The target is a CBS domain-containing protein from Actinomycetota.

Target sequence: MATLVRHVMTEEPKTLSASMSAADAAAMMANFDIGSILVVGDRNELAGIVTDRDIVIRVVAKRDDPLQVTLGDIATRLTVEVSPDTELADASKMMADHKVRRLPVTKNGDLVGIVSLGDVALALASKRTVGETLEEVSTSESTASRNDGPDQGTPDRVMASREGPPHA

Starting binder sequence: SEEEEEEEEEMEEEIEDQKRKMKKLMKKNKRTLRKMRESGESSKKVRKVRNKFKKKNQKMQVKFLKMLRALREFRERLQ

Predicted structure:
């Protein structure tokens, strides 16, 4: 049985131009509750990814002005990609082999999604749990109360617990 | 002043409306692209439509960010 990347990916992910500022990305992250944004060049080609951690480390920690630093200056290049039809296990292996937590999903050169290691791991674990539950439930009628899991497949866990209070 | 508080509230409402429009447009765009793929539209046509959607979304993002900057600058003048 093959769960595919398109079954778990975030479709049509949010992007910003590489010429936009780190402050712009931070504002989008705050207003749309996302922890990462894909960065695109002038021809809408995928140039990289910026996370809220990248802004903290590459801008704030260096005491640079987030209004002046561009996303092109701080984005992490994404050198590997998968298709929507890639098996989820293969995407997981690619993340491990290339030491990346996210893969852009492209079809015919077009960015169509993004998939994270967390999404892959959760989907694979949920599938095993559902399989076990279906076996048990075939002797009972109660299957309906499944949580859909975390939010819409975005790995941004809304990070309130991850981000915790500032280290005081 | 009461007039400054009303202006701030109007700016906040416009920002929220813009954010709502952006979220609504993204959902509509995803549905449109899904329907095009389900109906068998060519990859080139889907790409063309996707690129058109991305350009419009970028314009709305720039507008939204400008509205946030305007509100921030307004608040700074009040301090």
């Amino acid at each position: 049985m093959a769960t595919l990347v398109r079954h778990v990916m975030t479709e049509e992910p949010k992007t910003l131009s590489a010429s936009m500022s780190a402050a712009d990305a931070a504002a989008m992250m705050a207003n749309f509750d996302i922890g990462s944004i894909l960065v695109v060049g002038d021809r809408n080609e995928l140039a990289g990814i910026v996370t809220d951690r990248d802004i903290v480390i590459r801008v704030v920690a260096k005491r640079d002005d987030p209004l002046q630093v561009t996303l092109g200056d701080i984005a992490t290049r994404l050198t590997v990609e998968v298709s929507p039809d890639t098996e989820l296990a293969d995407a997981s292996k690619m993340m491990a082999d290339h030491k990346v937590r996210r893969l852009p999903v492209t079809k015919n050169g077009d960015l169509v999604g993004i998939v994270s290691l967390g999404d892959v791991a959760l989907a694979l674990a949920s599938k095993r749990t559902v399989g076990e539950t279906l076996e048990e439930v075939s002797t009972s009628e109660s299957t309906a109360s499944r949580n859909d899991g975390p939010d819409q497949g975005t790995p941004d866990r809304v990070m309130a617990s991850r981000e915790g209070p500032p280290h005081a | 002043s009461e007039e400054e508080e009303e202006e701030e509230e109007e700016m906040e409402e416009e920002i929220e409306d813009q954010k709502r429009k952006m979220k609504k447009l993204m959902k509509k765009n995803k549905r449109t692209l899904r329907k095009m793929r389900e109906s068998g539209e060519s990859s080139k046509k889907v790409r063309k439509v996707r690129n058109k959607f991305k350009k419009k979304n970028q314009k709305m993002q720039v507008k939204f960010l400008k509205m946030l900057r305007a509100l921030r600058e307004f608040r700074e003048r009040l301090q």

All structures and binding effects described here are computed, and none is measured.

## Trial 1

The binder receives the replacements K19R, R47L and R69K. K19 rests against target N31 and F32, R47 pairs with target D110 and hydrogen-bonds to the N108 backbone, and R69 forms a salt bridge with target D24. After these replacements, the binder is predicted to bind much more loosely. No reliable bound arrangement emerges. Leucine cannot make the polar contacts of R47, a plausible cost, although the three changes cannot be separated.

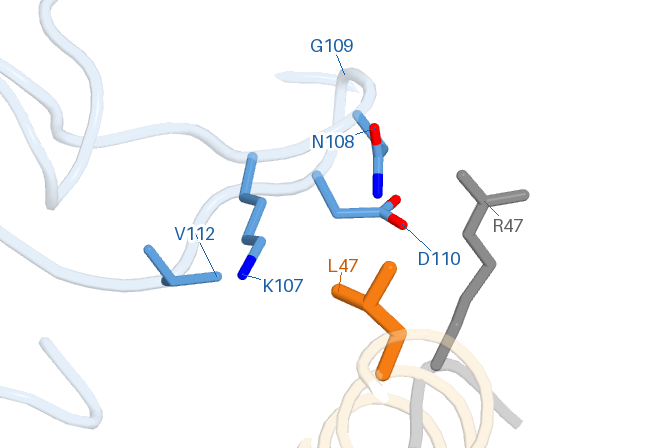
R47L beside target N108 and D110, with the old side chain gray, the new one orange and target residues blue. Only one of the repeated predictions is pictured each time, with dashes for its possible hydrogen bonds; the discussion ignores those that don't recur across predictions.

## Trial 2

R50T, V62W and R69K all alter the binder's second helix. R50 pairs with target E12 and lies against V112, V62 grazes target M20, and R69 pairs with D24. The prediction is a large loss in affinity, with no dependable placement of the binder. Threonine is short and uncharged, so losing the E12 salt bridge may matter. R69K, shared with trial 1, is also suspect.

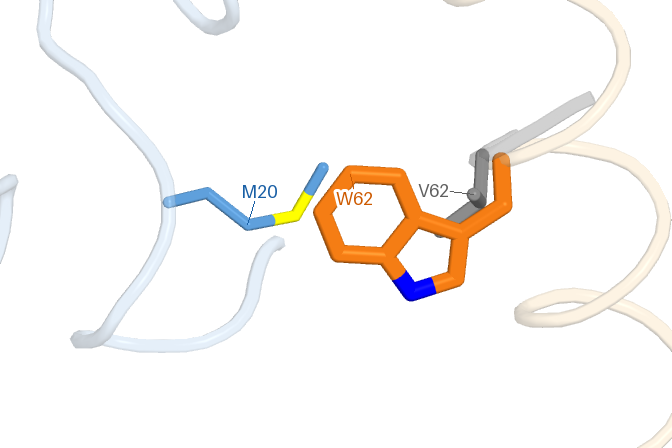
V62W near target M20, overlaid on the earlier design's pose.

## Trial 3

This trial combines S43D and K54R. Binder S43 only brushes target N108, while K54 hydrogen-bonds to the target's L111 backbone. The predicted effect on binding is an improvement, and this variant becomes the current lead.

D43 forms a salt bridge with target K107 and a hydrogen bond to N108. R54 keeps the L111 bond, pairs with E12 and lies against N44, while binder K19 gains a hydrogen bond to the N31 backbone. Both new side chains meet an opposite charge, which probably helps, though neither is tested alone.

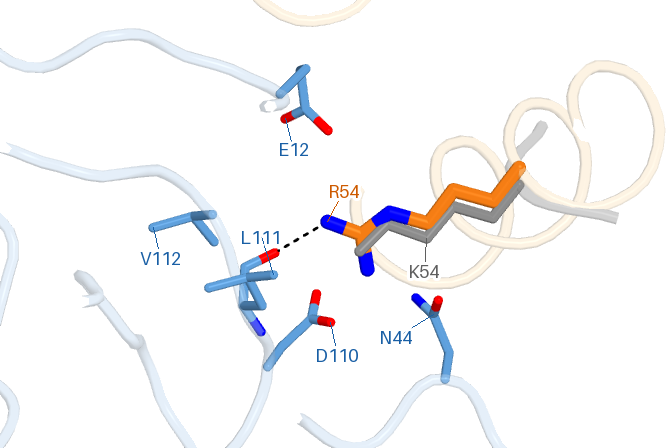
K54R among target E12, N44, D110 and L111.

## Trial 4

D43N and L65H replace the aspartate that engages target K107 and N108 and the leucine that packs against target D24 and M28. The resulting binder is expected to bind far more weakly than the current lead, and its position on the target is uncertain. Asparagine lacks the charge for a salt bridge, and polar histidine may suit the methionine surface poorly.

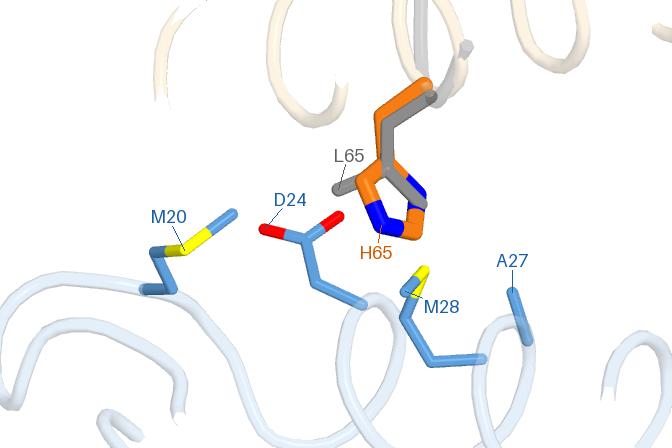
L65H near target D24 and M28, superimposed on the earlier pose.

## Trial 5

The replacements are F64R and L68V. Binder F64 lies across target M28, N31 and F32, whereas L68 has only marginal contact with A27 and N31. Predicted affinity falls sharply, and no credible complex is obtained. F64R is the likelier cause, because it puts a flexible, charged side chain where an aromatic ring covers a largely nonpolar patch.

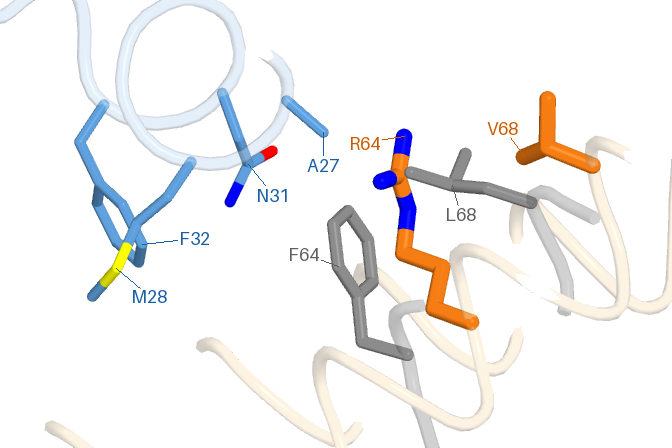
F64R and L68V facing target A27, M28, N31 and F32.

## Trial 6

R47D, R50Y and F64Y are introduced together. In the current lead, R47 lies against target D110, R50 pairs with E12 and D110 and touches V112, and F64 covers M28, N31 and F32. The computed effect is a large reduction in binding, leaving no well-defined docking position. Removing positive charges and adding a negative one beside acidic target residues is probably unfavorable, and the tyrosine at 64 may add to the cost.

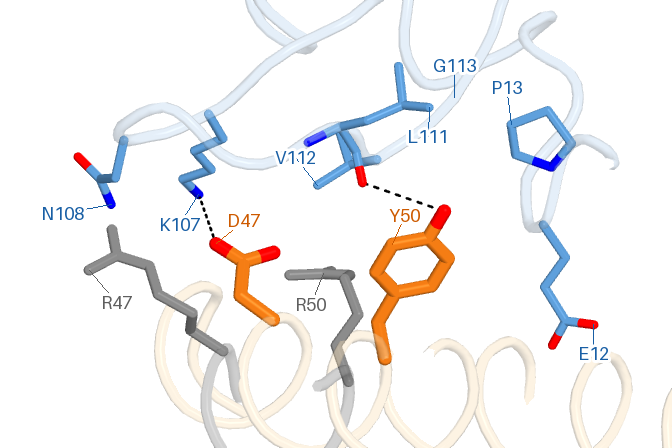
R50Y and R47D near target E12, K107, N108 and V112.

## Trial 7

This variant carries R54Q, F64H and L65V. Binder R54 contacts target E12, N44 and the L111 backbone, while F64 and L65 flank target M28. After these replacements, the binder is expected to bind much less tightly.

Q54 has no salt bridge and only skims N44 and L111. H64 hydrogen-bonds to N31 and touches F32 but leaves M28, and V65 contacts M20, D24 and M28. Binder N29 and N57 gain hydrogen bonds to E12, while K30 and L33 lose contact with it and D43 loses its N108 bond. The new hydrogen bonds apparently cannot offset the lost charge pairing and packing.

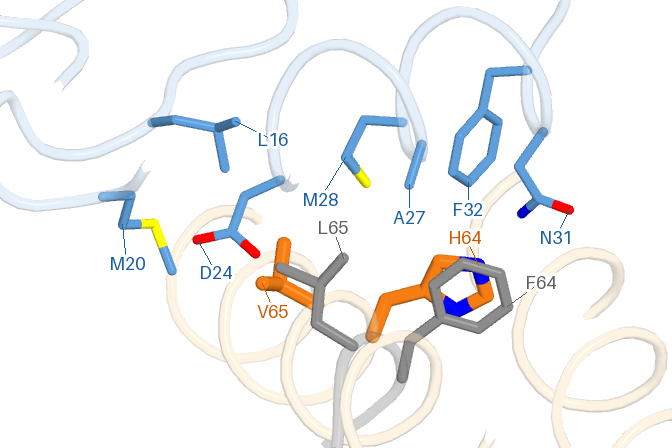
L65V and F64H against target M20, D24, M28, N31 and F32.

## Trial 8

L33Y replaces a binder leucine resting on target E12, and L68T replaces one at the fringe of A27 and N31. There is no real difference in predicted affinity, and neither change is kept. Y33 preserves the packing and adds a hydrogen bond to E12, but binder K30 and R50 no longer pack there, so the effects may cancel. T68 only grazes A27, and L65 gains contact with M20.

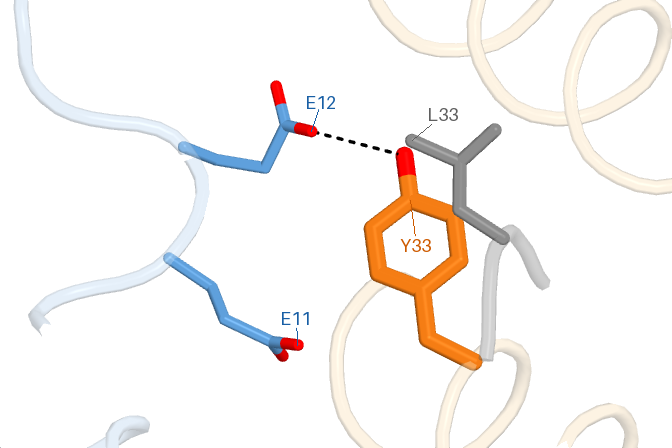
L33Y beside target E11 and E12.

## Trial 9

K19H and L65H place a histidine on each helix. K19 hydrogen-bonds to the target's N31 backbone and lies against F32, and L65 contacts D24 and M28. Judged against the current lead, predicted binding is greatly reduced, and the binder cannot be placed with confidence. Histidine may lack the reach of lysine at 19. L65H also appears in trial 4, which raises suspicion without isolating it.

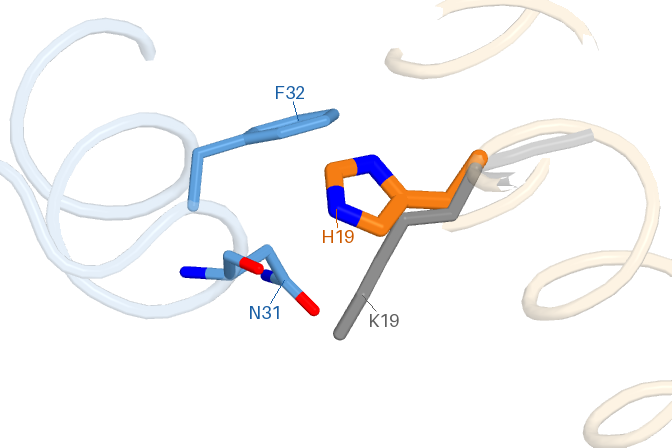
K19H near target N31 and F32, laid over the earlier pose.

## Trial 10

The replacements are K23D, R54K and Q61I. Binder K23 rests on target F32, R54 engages E12, N44 and L111, and Q61 hydrogen-bonds to the T15 backbone while touching M28. With these changes, computed binding is much weaker, and the modelled arrangement is unreliable. R54K undoes part of trial 3, isoleucine has no side-chain group to bond with T15, and aspartate offers F32 little nonpolar surface. Any of these could contribute.

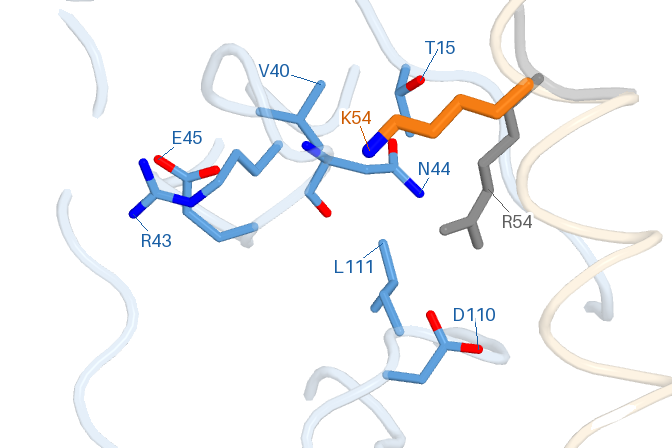
R54K near target N44, D110 and L111, shown on the earlier pose.

## Trial 11

M22Q, L33I and R34K all lie on the binder's first helix. M22 packs against target F32, L33 against E12, and R34 forms a salt bridge with E11. A loss in affinity is predicted. Q22 and I33 retain their partners, but K34 makes no persistent contact. The missing salt bridge suggests that arginine's reach matters here, though the more polar Q22 may also suit F32 less well.

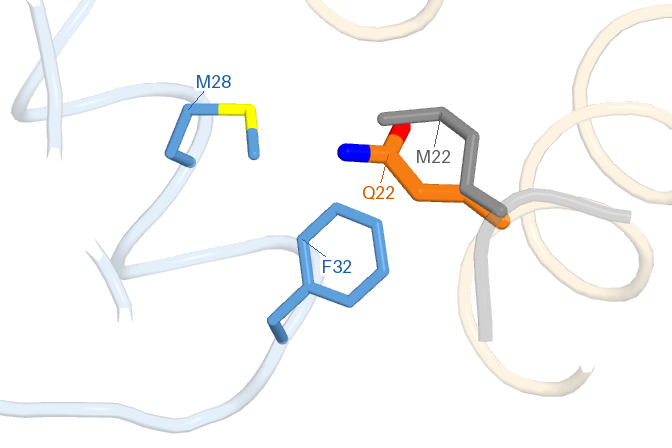
M22Q beside target M28 and F32.

## Trial 12

This trial combines E4D, L68I and E73A. Binder E4 and E73 have no lasting contact with the target, and L68 brushes A27 and N31. The predicted effect on binding is neutral, and the current lead stays. D4 and A73 remain unengaged and I68 is as peripheral as leucine, consistent with these positions contributing little.

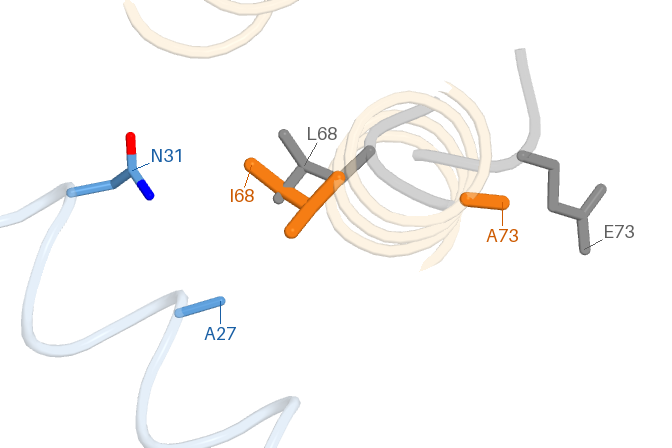
L68I and E73A, with target A27 and N31.

## Trial 13

The binder receives M26H, K30L and R47K. M26 lightly touches target E12 and K14, K30 lies against E12, and R47 against D110. After these replacements, the binder is predicted to bind more tightly, and all three carry forward in the new current lead.

H26 now packs against E12, L30 spans E11 and E12, and K47 keeps both the positive charge and the D110 contact. Binder Q58 gains a hydrogen bond to target N44, which R54 no longer packs against. Fuller coverage of the E11–E12 loop may explain the gain, since glutamate has a nonpolar stem available for packing, but no single replacement can be credited.

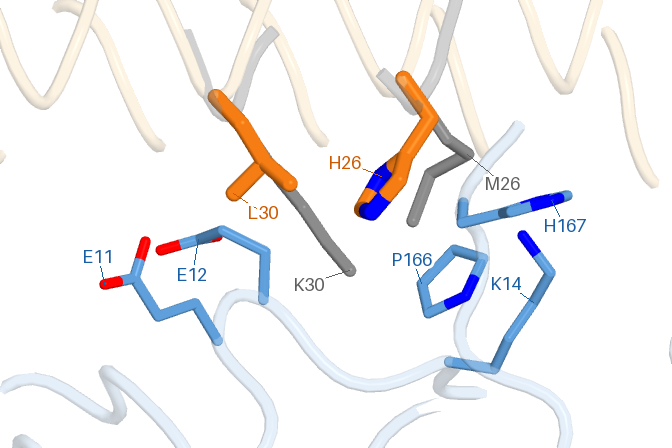
K30L and M26H beside target E11, E12 and K14.

## Trial 14

L30P and F64Y replace the leucine on target E11 and E12 and the phenylalanine on M28, N31 and F32. The prediction is a large drop in affinity.

Both new residues keep those contacts, and Y64 adds a hydrogen bond to N31. Elsewhere, binder H26 shifts from E12 to K14, K47 takes over the D110 salt bridge from R50, R54 bonds to N44, and D43 loses its N108 bond. These exchanges do not clearly explain so large a drop. Proline may destabilize the first helix, and the tyrosine hydroxyl may be costly to bury.

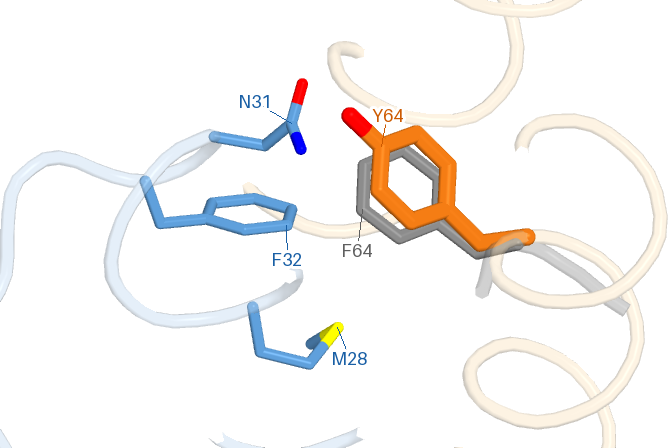
F64Y against target M28, N31 and F32.

## Trial 15

The replacements are K19Y, H26G and L65Y. Binder K19 contacts target N31 and F32, H26 rests on E12, and L65 on D24 and M28. The computed effect is a steep reduction in binding, with no trustworthy bound structure. Glycine removes the side chain at 26 and tends to weaken helices, while the bulky tyrosines may fit poorly.

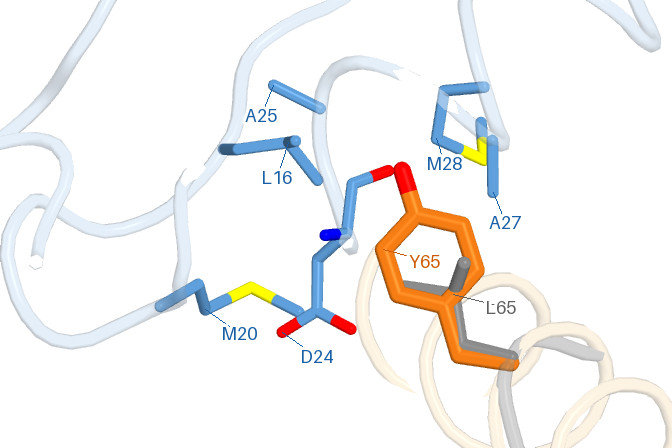
L65Y near target M20, D24 and M28, overlaid on the earlier pose.

## Final design and target preferences

The best design is that of trial 13, carrying M26H, K30L, S43D, R47K and K54R. It has a confidently modelled interface and is predicted to bind far better than the starting binder.

Final binder sequence: SEEEEEEEEEMEEEIEDQKRKMKKLHKKNLRTLRKMRESGESDKKVKKVRNKFRKKNQKMQVKFLKMLRALREFRERLQ

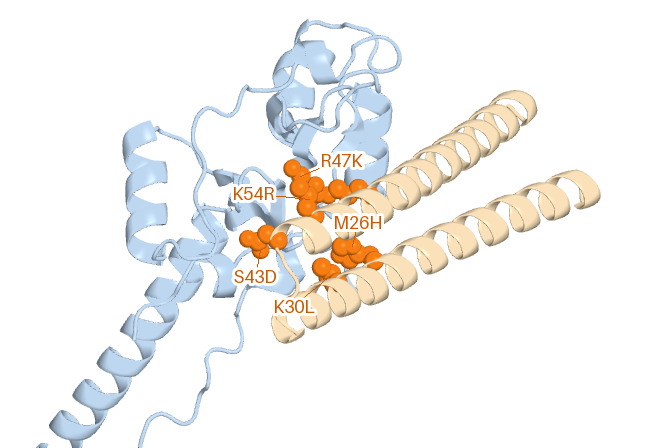
The final complex, with the target pale blue, the binder pale orange and side chains that differ from the start as orange spheres.

The predictions favor positive side chains facing the target's acidic residues: binder R34 and R37 at E11, R50 and R54 at E12 and D110, K47 beside D110, and R69 at D24. Target K107 instead favors a negative partner, D43. Binder H26, L30 and L33 pack against the E11–E12 loop, while hydrogen-bonding side chains at 19, 54 and 61 reach the backbone of target N31, L111 and T15.

Around target M28 and F32, the predictions favor nonpolar packing from binder F64, L65 and M22, supported by the long side chains of K19 and K23. Positions 4, 68 and 73 appear tolerant. Because every trial combines replacements, the cautions are inferences: avoid removing charge pairs, placing more polar side chains at 64 or 65, or putting proline or glycine in the contacting helices.